Methionine is the residue to notice first on this target: several of them line one face of a helix, giving a binder a flexible, greasy surface to press against. Charged side chains sit among them, and a nearby strand and loops offer polar groups and exposed backbone. The target is a pyridoxamine 5'-phosphate oxidase family protein from Bacteroidota, and the binder is a nanobody, a single antibody domain that makes contact mostly through three loops, CDR1, CDR2 and CDR3. Every structure and every effect on binding described here was computed by a predictive model, not measured in a laboratory.

Target sequence: MIGNLTETAMDEVLKGNVLGRIGCHEGNKTYIVPINYAYDGKSIIAHSAEGLKIDMMRKNPLVCFEIDQMKSFTDWRSVILWGRFEEIMDEDDQRSAMKFFVDRMMHLRLSETAIPQTKEGTDSLRHTSGRIKSVVFRIVITEKTGRFEKE

Starting nanobody: QVQLQESGGGLVQAGGSLRLSCAASGRTFITNIVGWFRQAPGKEREFVAAVFLDIDFTYYADSVKGRFTISRDNAKNTVFLQMNSLKPEDTAVYYCAGIGVFVLAFLNGLAAYWGKGTQVTVSS

Co-folded model of the target and the binder:
């Protein structure tokens, strides 16, 4: 049976995972990369190096984001959401967001499959005066949809 | 290449304090998270504490919260671990480590740079 997830089931998928895919678009280029995240019920919270996805989202903040849980080819749940990229610049806001994000990562640190393995994570790291500059951001969710298949 | 060098280890009585230092040198910095791990005899290496070099955020393993404080001195490219109220269970080799920005990788003990380690021994 294929159907639509309830709001509660979408929240379960989002809260139960720490690895998703962010989709961004600028001009004629669409870019999709994995990213570690935490979900607070309204937003996706993330921490990333500077790089192409950040450059693109600064120019066009309208993004999509996808999560899935696959038990088998016929038993899976997936969520697609749309939202707006919002860079977190306020120092107190950064601390709160980072605490939430790191607390979530700490609870799931035993799952090495949740670590992103993208070219952007290794080749596109941006340096400022020989340092990696990090970006703390959220995706403010405007719409989400969920699908499932059950045997 | 970044080189990390620890100092400040030693022998201390339970309830005592030690301050570890980690000096970073080299000018190809690909590091934004610096922290401490420890490995006790017969145990796996575990995360202790981390500090971010460009945002005001620190994080600690539950086993050391309230007793240990990580800090940095950017002028000297140095990170410190102040260890108070030491217990025999804190006995381990303490390693300084650094990574770019990947929090989950660092929490799982993956780092781009490691120090040689410094012994901390807490006697009863």
């Amino acid at each position: 049976m294929i159907g639509n997830l309830t709001e509660t089931a979408m929240d379960e998928v989002l809260k139960g995972n720490v690895l998703g895919r962010i989709g961004c678009h600028e001009g004629n280029k669409t870019y999709i990369v994995p990213i570690n995240y935490a979900y607070d019920g309204k937003s996706i919270i993330a921490h990333s190096a500077e790089g192409l996805k950040i450059d693109m989202m600064r120019k066009n903040p309208l993004v999509c984001f996808e999560i899935d849980q696959m038990k088998s080819f016929t038993d899976w749940r997936s969520v697609i959401l749309w939202g707006r990229f919002e860079e977190i610049m306020d120092e107190d806001d950064q601390r709160s967001a980072m605490k939430f994000f790191v607390d979530r990562m700490m609870h799931l640190r035993l799952s090495e499959t949740a670590i992103p393995q993208t070219k952007e994570g290794t080749d596109s790291l941006r340096h400022t005066s020989g340092r990696i500059k990090s970006v703390v951001f959220r995706i403010v969710i405007t719409e989400k949809t969920g699908r499932f298949e059950k045997e | 290449q970044v080189q990390l060098q620890e100092s400040g280890g030693g022998l201390v009585q339970a309830g005592g304090s030690l301050r570890l230092s980690c000096a970073a040198s080299g000018r190809t910095f690909i590091t934004n998270i610096v922290g401490w791990f420890r490995q006790a005899p017969g145990k796996e290496r575990e995360f202790v504490a981390a500090v971010f070099l460009d945002i005001d955020f620190t994080y600690y393993a539950d086993s050391v919260k309230g007793r240990f404080t990580i800090s940095r001195d950017n002028a000297k490219n140095t990170v410190f671990l102040q260890m108070n109220s030491l217990k025999p269970e804190d006995t381990a080799v303490y390693y300084c480590a650094g990574i770019g920005v990947f929090v989950l990788a660092f929490l799982n003990g993956l780092a781009a740079y490691w120090g040689k380690g410094t012994q901390v021994t807490v006697s009863s």

Residues are numbered sequentially along each chain. The methionines in question are the target's Met98, Met105 and Met106. In the starting model, the binder's CDR2 lay along this helix, with Phe52, Ile55, Phe57 and Tyr59 against it, while Asp56 formed a salt bridge with the target's Arg95. CDR3 supplied Leu104 and Leu107, and CDR1 reached the target's Ile132 and Ser134. This design was the first reference. Each round tried one change on the current reference, which was replaced only when a change was predicted to be better.

Round 1 put asparagine in place of Phe57, in CDR2. The modelled interface deteriorated badly, so the reference stayed. Phe57 had rested against the target's Met98, Lys99 and Val102; Asn57 only grazed Lys99, and the whole pose shifted. A likely reason is that a small polar side chain cannot replace the greasy surface that phenylalanine offered the helix.

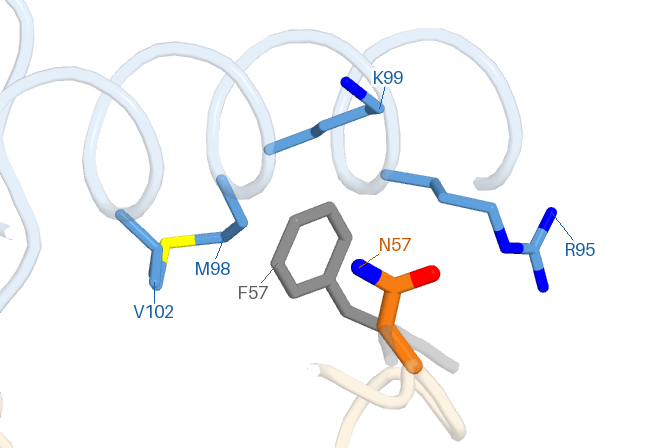
Asparagine (orange) in place of Phe57 (gray) is shown near the target's Arg95, Met98, Lys99 and Val102 (blue). Each close-up shows one of several predicted models, with close polar atoms joined by dashes; the text counts only contacts that most of the models share.

Round 2 tried glutamine in place of Tyr59, at the end of CDR2. Predicted affinity decreased sharply, and the reference was kept. Tyr59 had covered Val102, Asp103 and Met106 on the target and hydrogen-bonded to Asp103. With Gln59 the model could not settle on a trustworthy arrangement, so no new contacts can be read. Glutamine is polar but lacks an aromatic ring, which may be what was missed.

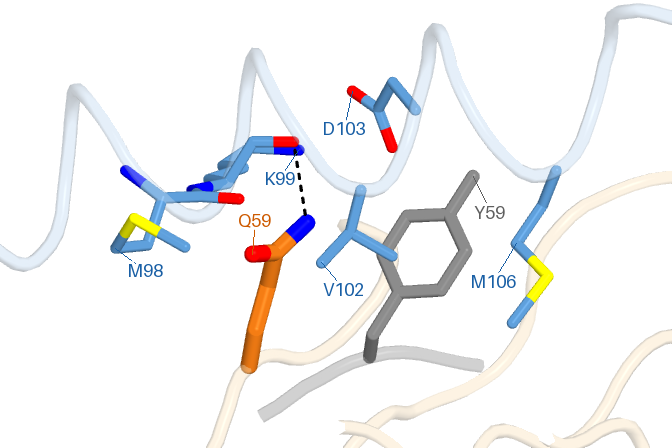
Glutamine in place of Tyr59 is shown with the target's Met98, Lys99, Val102, Asp103 and Met106.

In round 3 the change was tyrosine in place of Leu107, in CDR3. It underperformed the reference by a wide margin in silico and was dropped. Leu107 had nestled against the target's Met105 and Met106, whereas Tyr107 made only slight contact with Met106 in a shifted pose. The larger, partly polar side chain was probably a poor fit where compact leucine had sat.

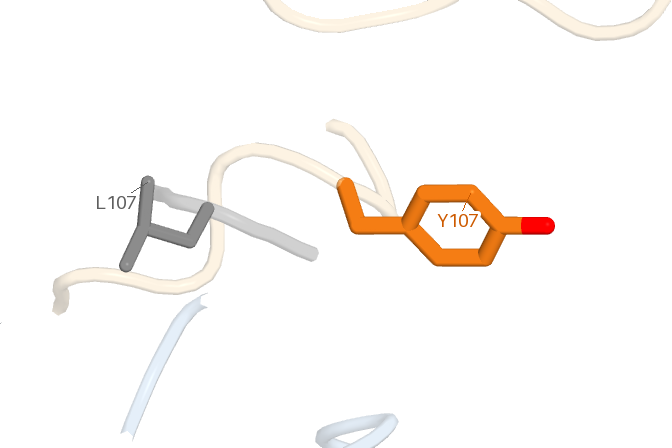
Tyrosine in place of Leu107 is shown with the old binder laid onto the new pose, where no target residue is close enough to be drawn.

Round 4 returned to CDR2 with isoleucine in place of Phe57. This change was expected to hurt binding severely, and the reference did not move. Ile57 is greasy, yet it brushed only Lys99 and Asp103 on the target, losing the contacts with Met98 and Val102. The pose shifted again, and Asp54 lost its hydrogen bond to the backbone of Ser134. Taken with round 1, this suggests that phenylalanine's large aromatic surface matters here, not just its greasiness.

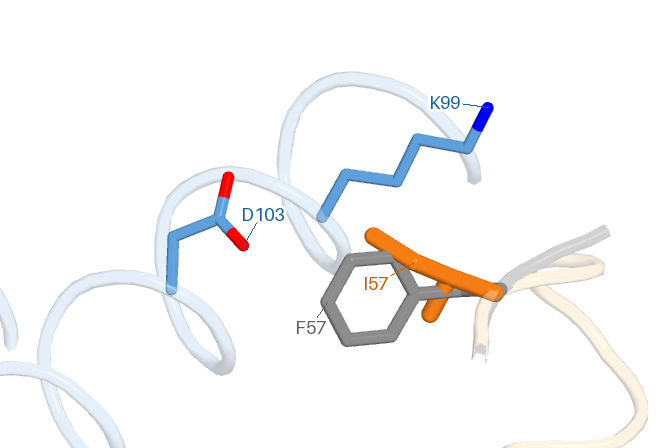
Isoleucine in place of Phe57 is shown with the old binder laid onto the new pose, near the target's Lys99 and Asp103.

Round 5 moved to CDR1, with phenylalanine in place of Ile30. Predicted affinity was essentially unchanged, so the reference stood. Ile30 had touched the target's Ile132; Phe30 kept that contact and added His127. The extra contact brought no predicted benefit, and the contacts alone do not say why.

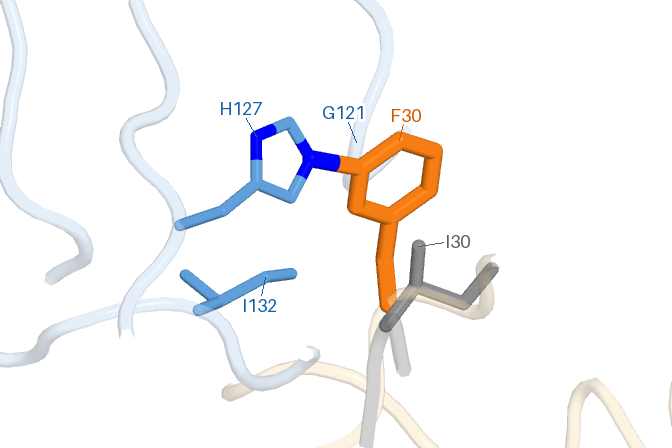
Phenylalanine in place of Ile30 is shown with the target's Gly121, His127 and Ile132.

Round 6 placed glycine in place of Asn108, in CDR3. The modelled interface became much worse, and the change was not carried forward. Asn108 itself had made only light contact with the target's Leu110 and Ile115, and Gly108 made none that lasted. The larger losses were next door: Val101 came away from Ala49 and Leu104 from Asn36 as the pose shifted. Glycine makes a chain more flexible, which may have loosened the loop.

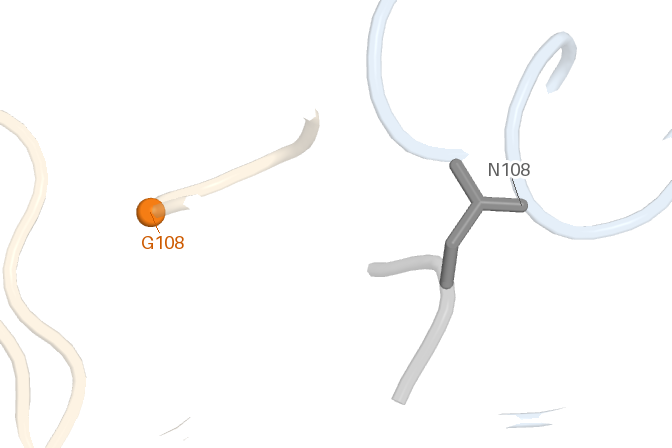
Glycine in place of Asn108 is shown with the old binder laid onto the new pose, where no target residue is close enough to be drawn.

Round 7 tested valine in place of Ile30. In silico it performed about as well as the reference, which was retained. The shorter side chain gave up Ile132 for faint contact with the target's Ser129, Gly130 and Arg131. With isoleucine, phenylalanine and valine all scoring alike, this position appears to contribute little to predicted binding.

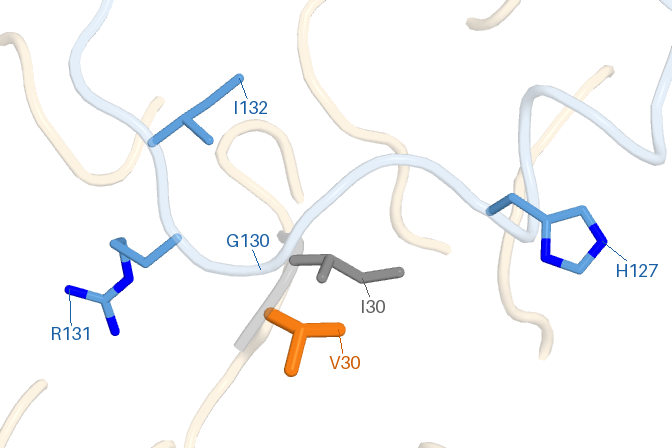
Valine in place of Ile30 is shown with the target's His127, Gly130, Arg131 and Ile132.

Round 8 introduced serine in place of Phe29, also in CDR1. It outperformed the reference in silico and became the new reference. Phe29 had only skimmed the target's Gly130 and Ile132. Ser29 sat against Arg131, and its backbone hydrogen-bonded to the backbone of Ile132. The backbones of Thr28 and Thr31 also gained hydrogen bonds to Arg131, and Phe57 now touched Arg95. A polar residue probably suits this spot beside a charged arginine better than a greasy ring with little to cover.

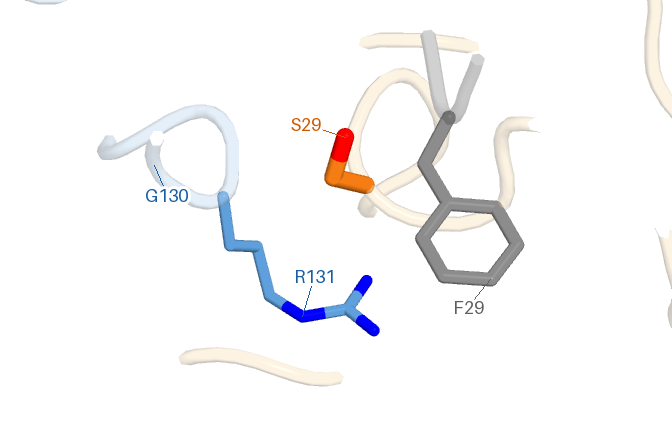
Serine in place of Phe29 is shown with the target's Gly130 and Arg131.

Round 9 tried lysine in place of Thr28, beside the residue just changed. This change was expected to hurt binding, and the reference with Ser29 remained. The backbone hydrogen bonds from positions 28 and 31 to the target's Arg131 both disappeared, and Lys28 found no steady partner. Lysine and arginine are both positively charged, so repulsion is a plausible cause.

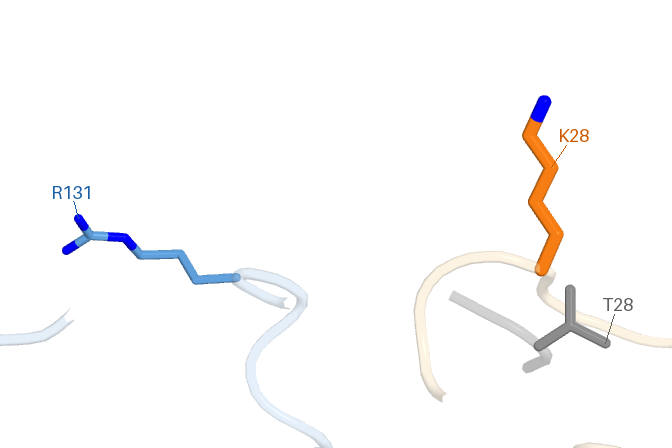
Lysine in place of Thr28 is shown with the target's Arg131.

Round 10 put aspartate in place of Val103, in CDR3. The modelled interface deteriorated, and the reference was unchanged. Val103 had lain against the target's His47, Phe101 and Met105. Asp103 instead formed a salt bridge with Arg126, but the pose shifted and the backbone hydrogen bonds from Thr28, Thr31 and Val101 were lost. One new charge pair apparently did not pay for putting a charge where a greasy side chain had been.

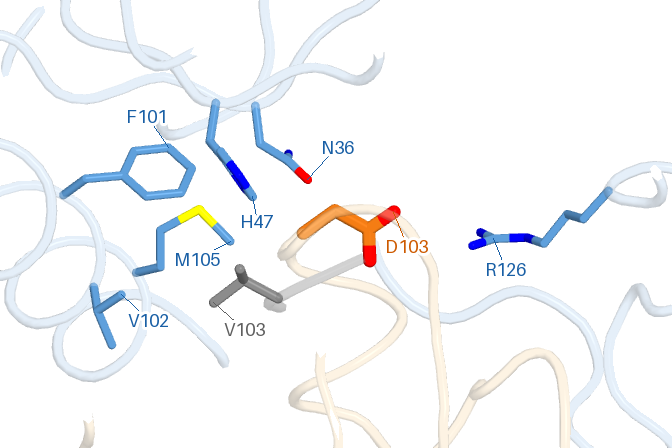
Aspartate in place of Val103 is shown with the target's Asn36, His47, Phe101, Val102, Met105 and Arg126.

Round 11 exchanged Phe52, in CDR2, with histidine in place of Phe52. Predicted affinity fell steeply, so the change was set aside. Phe52 had pressed against the target's His47 and Met98; His52 touched both only lightly, along with Ser134. The pose shifted, and Phe57 and Leu107 lost contacts with Arg95 and Met105. Histidine is aromatic too, but smaller and more polar, which probably suits Met98 less well.

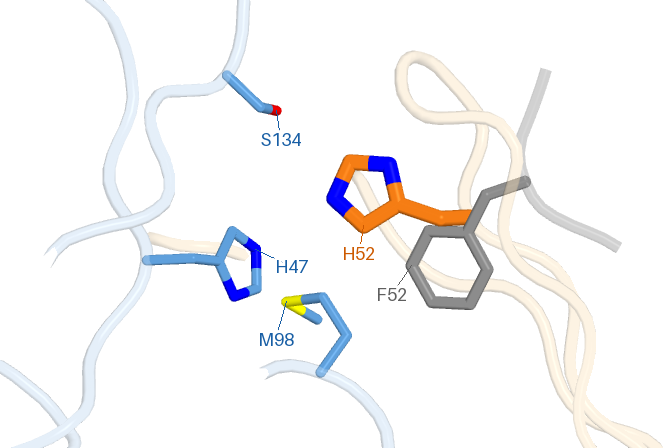
Histidine in place of Phe52 is shown with the target's His47, Met98 and Ser134.

Round 12 placed tyrosine in place of Asp54, again in CDR2. It underperformed the reference in silico and was not kept. Asp54 had hydrogen-bonded to the target's Ser134, including its backbone. Tyr54 lay against Arg131 and Ile132 instead, and the backbone hydrogen bonds from Thr28 and Thr31 to Arg131 vanished. The added aromatic surface seems not to have made up for the lost polar contacts.

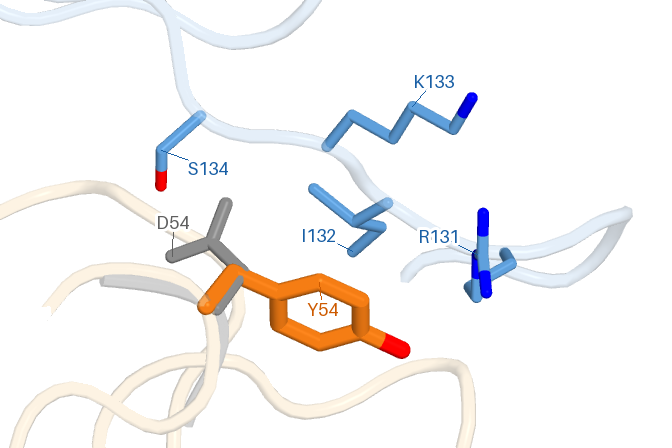
Tyrosine in place of Asp54 is shown with the target's Arg131, Ile132, Lys133 and Ser134.

Round 13 tried phenylalanine in place of Leu104, in CDR3. Predicted binding stayed level, and the reference was left as it was. Leu104 had touched the target's Asn36, Met105 and Ile115; Phe104 kept all three and added Val18 and Arg109. Meanwhile, Asn32 exchanged its hydrogen bond to Ser134 for one to the backbone of Ile132. Both greasy side chains seem to suit this pocket, though the wider contact gave no predicted gain.

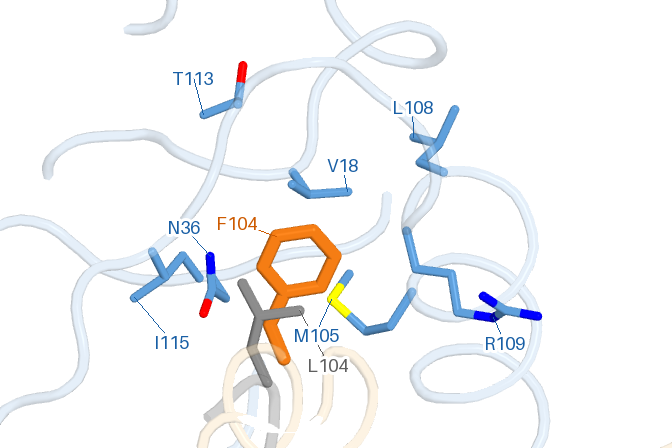
Phenylalanine in place of Leu104 is shown with the target's Val18, Asn36, Met105, Leu108, Arg109, Thr113 and Ile115.

Round 14 went back to CDR1 with glutamate in place of Ser29. The change made no real difference to predicted affinity, so serine stayed in the reference. Glu29 still rested against the target's Arg131 and kept the backbone-to-backbone hydrogen bond with Ile132. Its negative charge might have been expected to pair with the arginine, but no salt bridge appeared in the model.

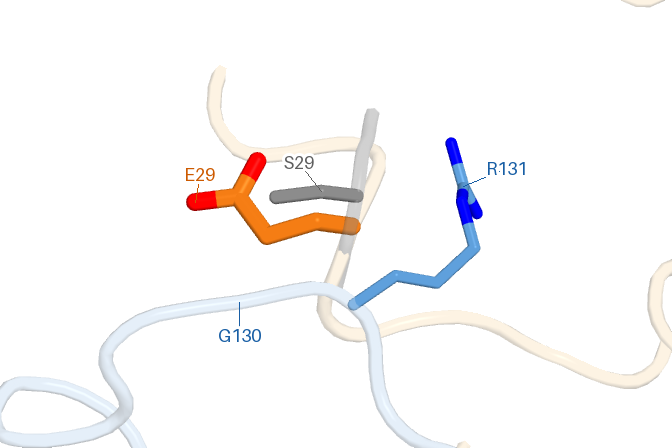
Glutamate in place of Ser29 is shown with the target's Gly130 and Arg131.

Round 15 put asparagine in place of Phe102, in CDR3. The modelled interface improved, and this design became the new reference, now carrying Ser29 and Asn102. Phe102 had leaned on the target's Leu125. Asn102 gave that up, and its side chain hydrogen-bonded to the backbone of Thr118. A polar side chain that can satisfy exposed backbone probably serves better here than a greasy one.

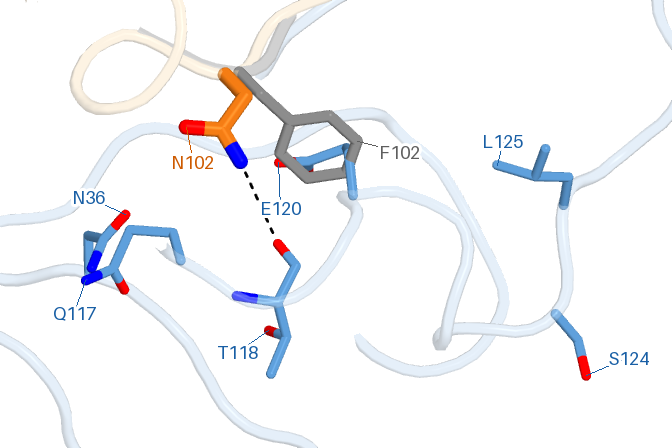
Asparagine in place of Phe102 is shown with the target's Asn36, Gln117, Thr118, Glu120, Ser124 and Leu125.

Round 16 tested aspartate in place of Ser29. It was neither a predicted gain nor a predicted loss, and the reference held. The backbone hydrogen bond with the target's Ile132 survived, but the side chain's contact with Arg131 did not. Serine, glutamate and aspartate scored alike, which fits the idea that this position favors a polar residue without needing a charge.

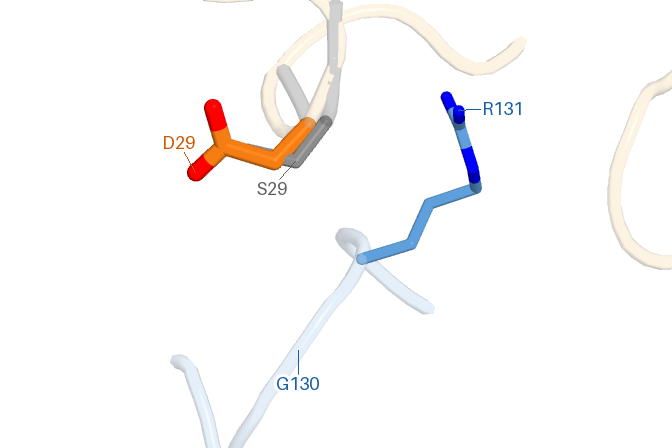
Aspartate in place of Ser29 is shown with the target's Gly130 and Arg131.

The overall best was therefore the round 15 design: the starting nanobody with serine in place of Phe29 and asparagine in place of Phe102. Its predicted binding was far better than the starting design's.

Best design: QVQLQESGGGLVQAGGSLRLSCAASGRTSITNIVGWFRQAPGKEREFVAAVFLDIDFTYYADSVKGRFTISRDNAKNTVFLQMNSLKPEDTAVYYCAGIGVNVLAFLNGLAAYWGKGTQVTVSS

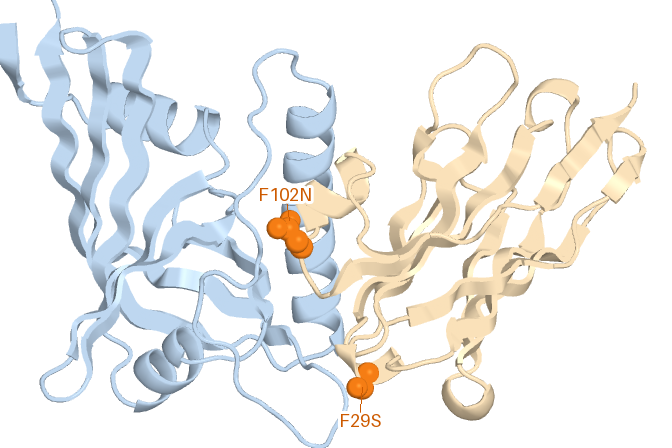
The whole final complex is shown with the target in pale blue, the binder in pale orange, and the changed side chains at positions 29 and 102 as orange spheres.

For this target, the predictions favor a binder that covers the methionine-lined helix with large greasy and aromatic side chains from CDR2. Position 57 favors phenylalanine over both a polar and a branched greasy residue, position 52 favors phenylalanine over histidine, and position 59 favors tyrosine, which also reaches the target's Asp103. Position 54 favors aspartate, which hydrogen-bonds to Ser134. In CDR3, position 103 favors a greasy residue over a charged one, position 107 favors compact leucine over tyrosine, and position 104 accepts leucine or phenylalanine. Asparagine is favored over glycine at 108, although its own contacts explain little of that.

At the edges, the needs change. Position 29 favors a small or charged polar residue over phenylalanine, and position 102 favors asparagine, which can reach the backbone of Thr118. Threonine is preferred to lysine at 28, close to the target's Arg131, while position 30 tolerates several greasy residues. Asp56, paired with Arg95, was never varied, so its value is inferred from contacts alone. The things to avoid are polar replacements against the helix, extra positive charge beside Arg131, and the assumption that more contact always means better predicted binding.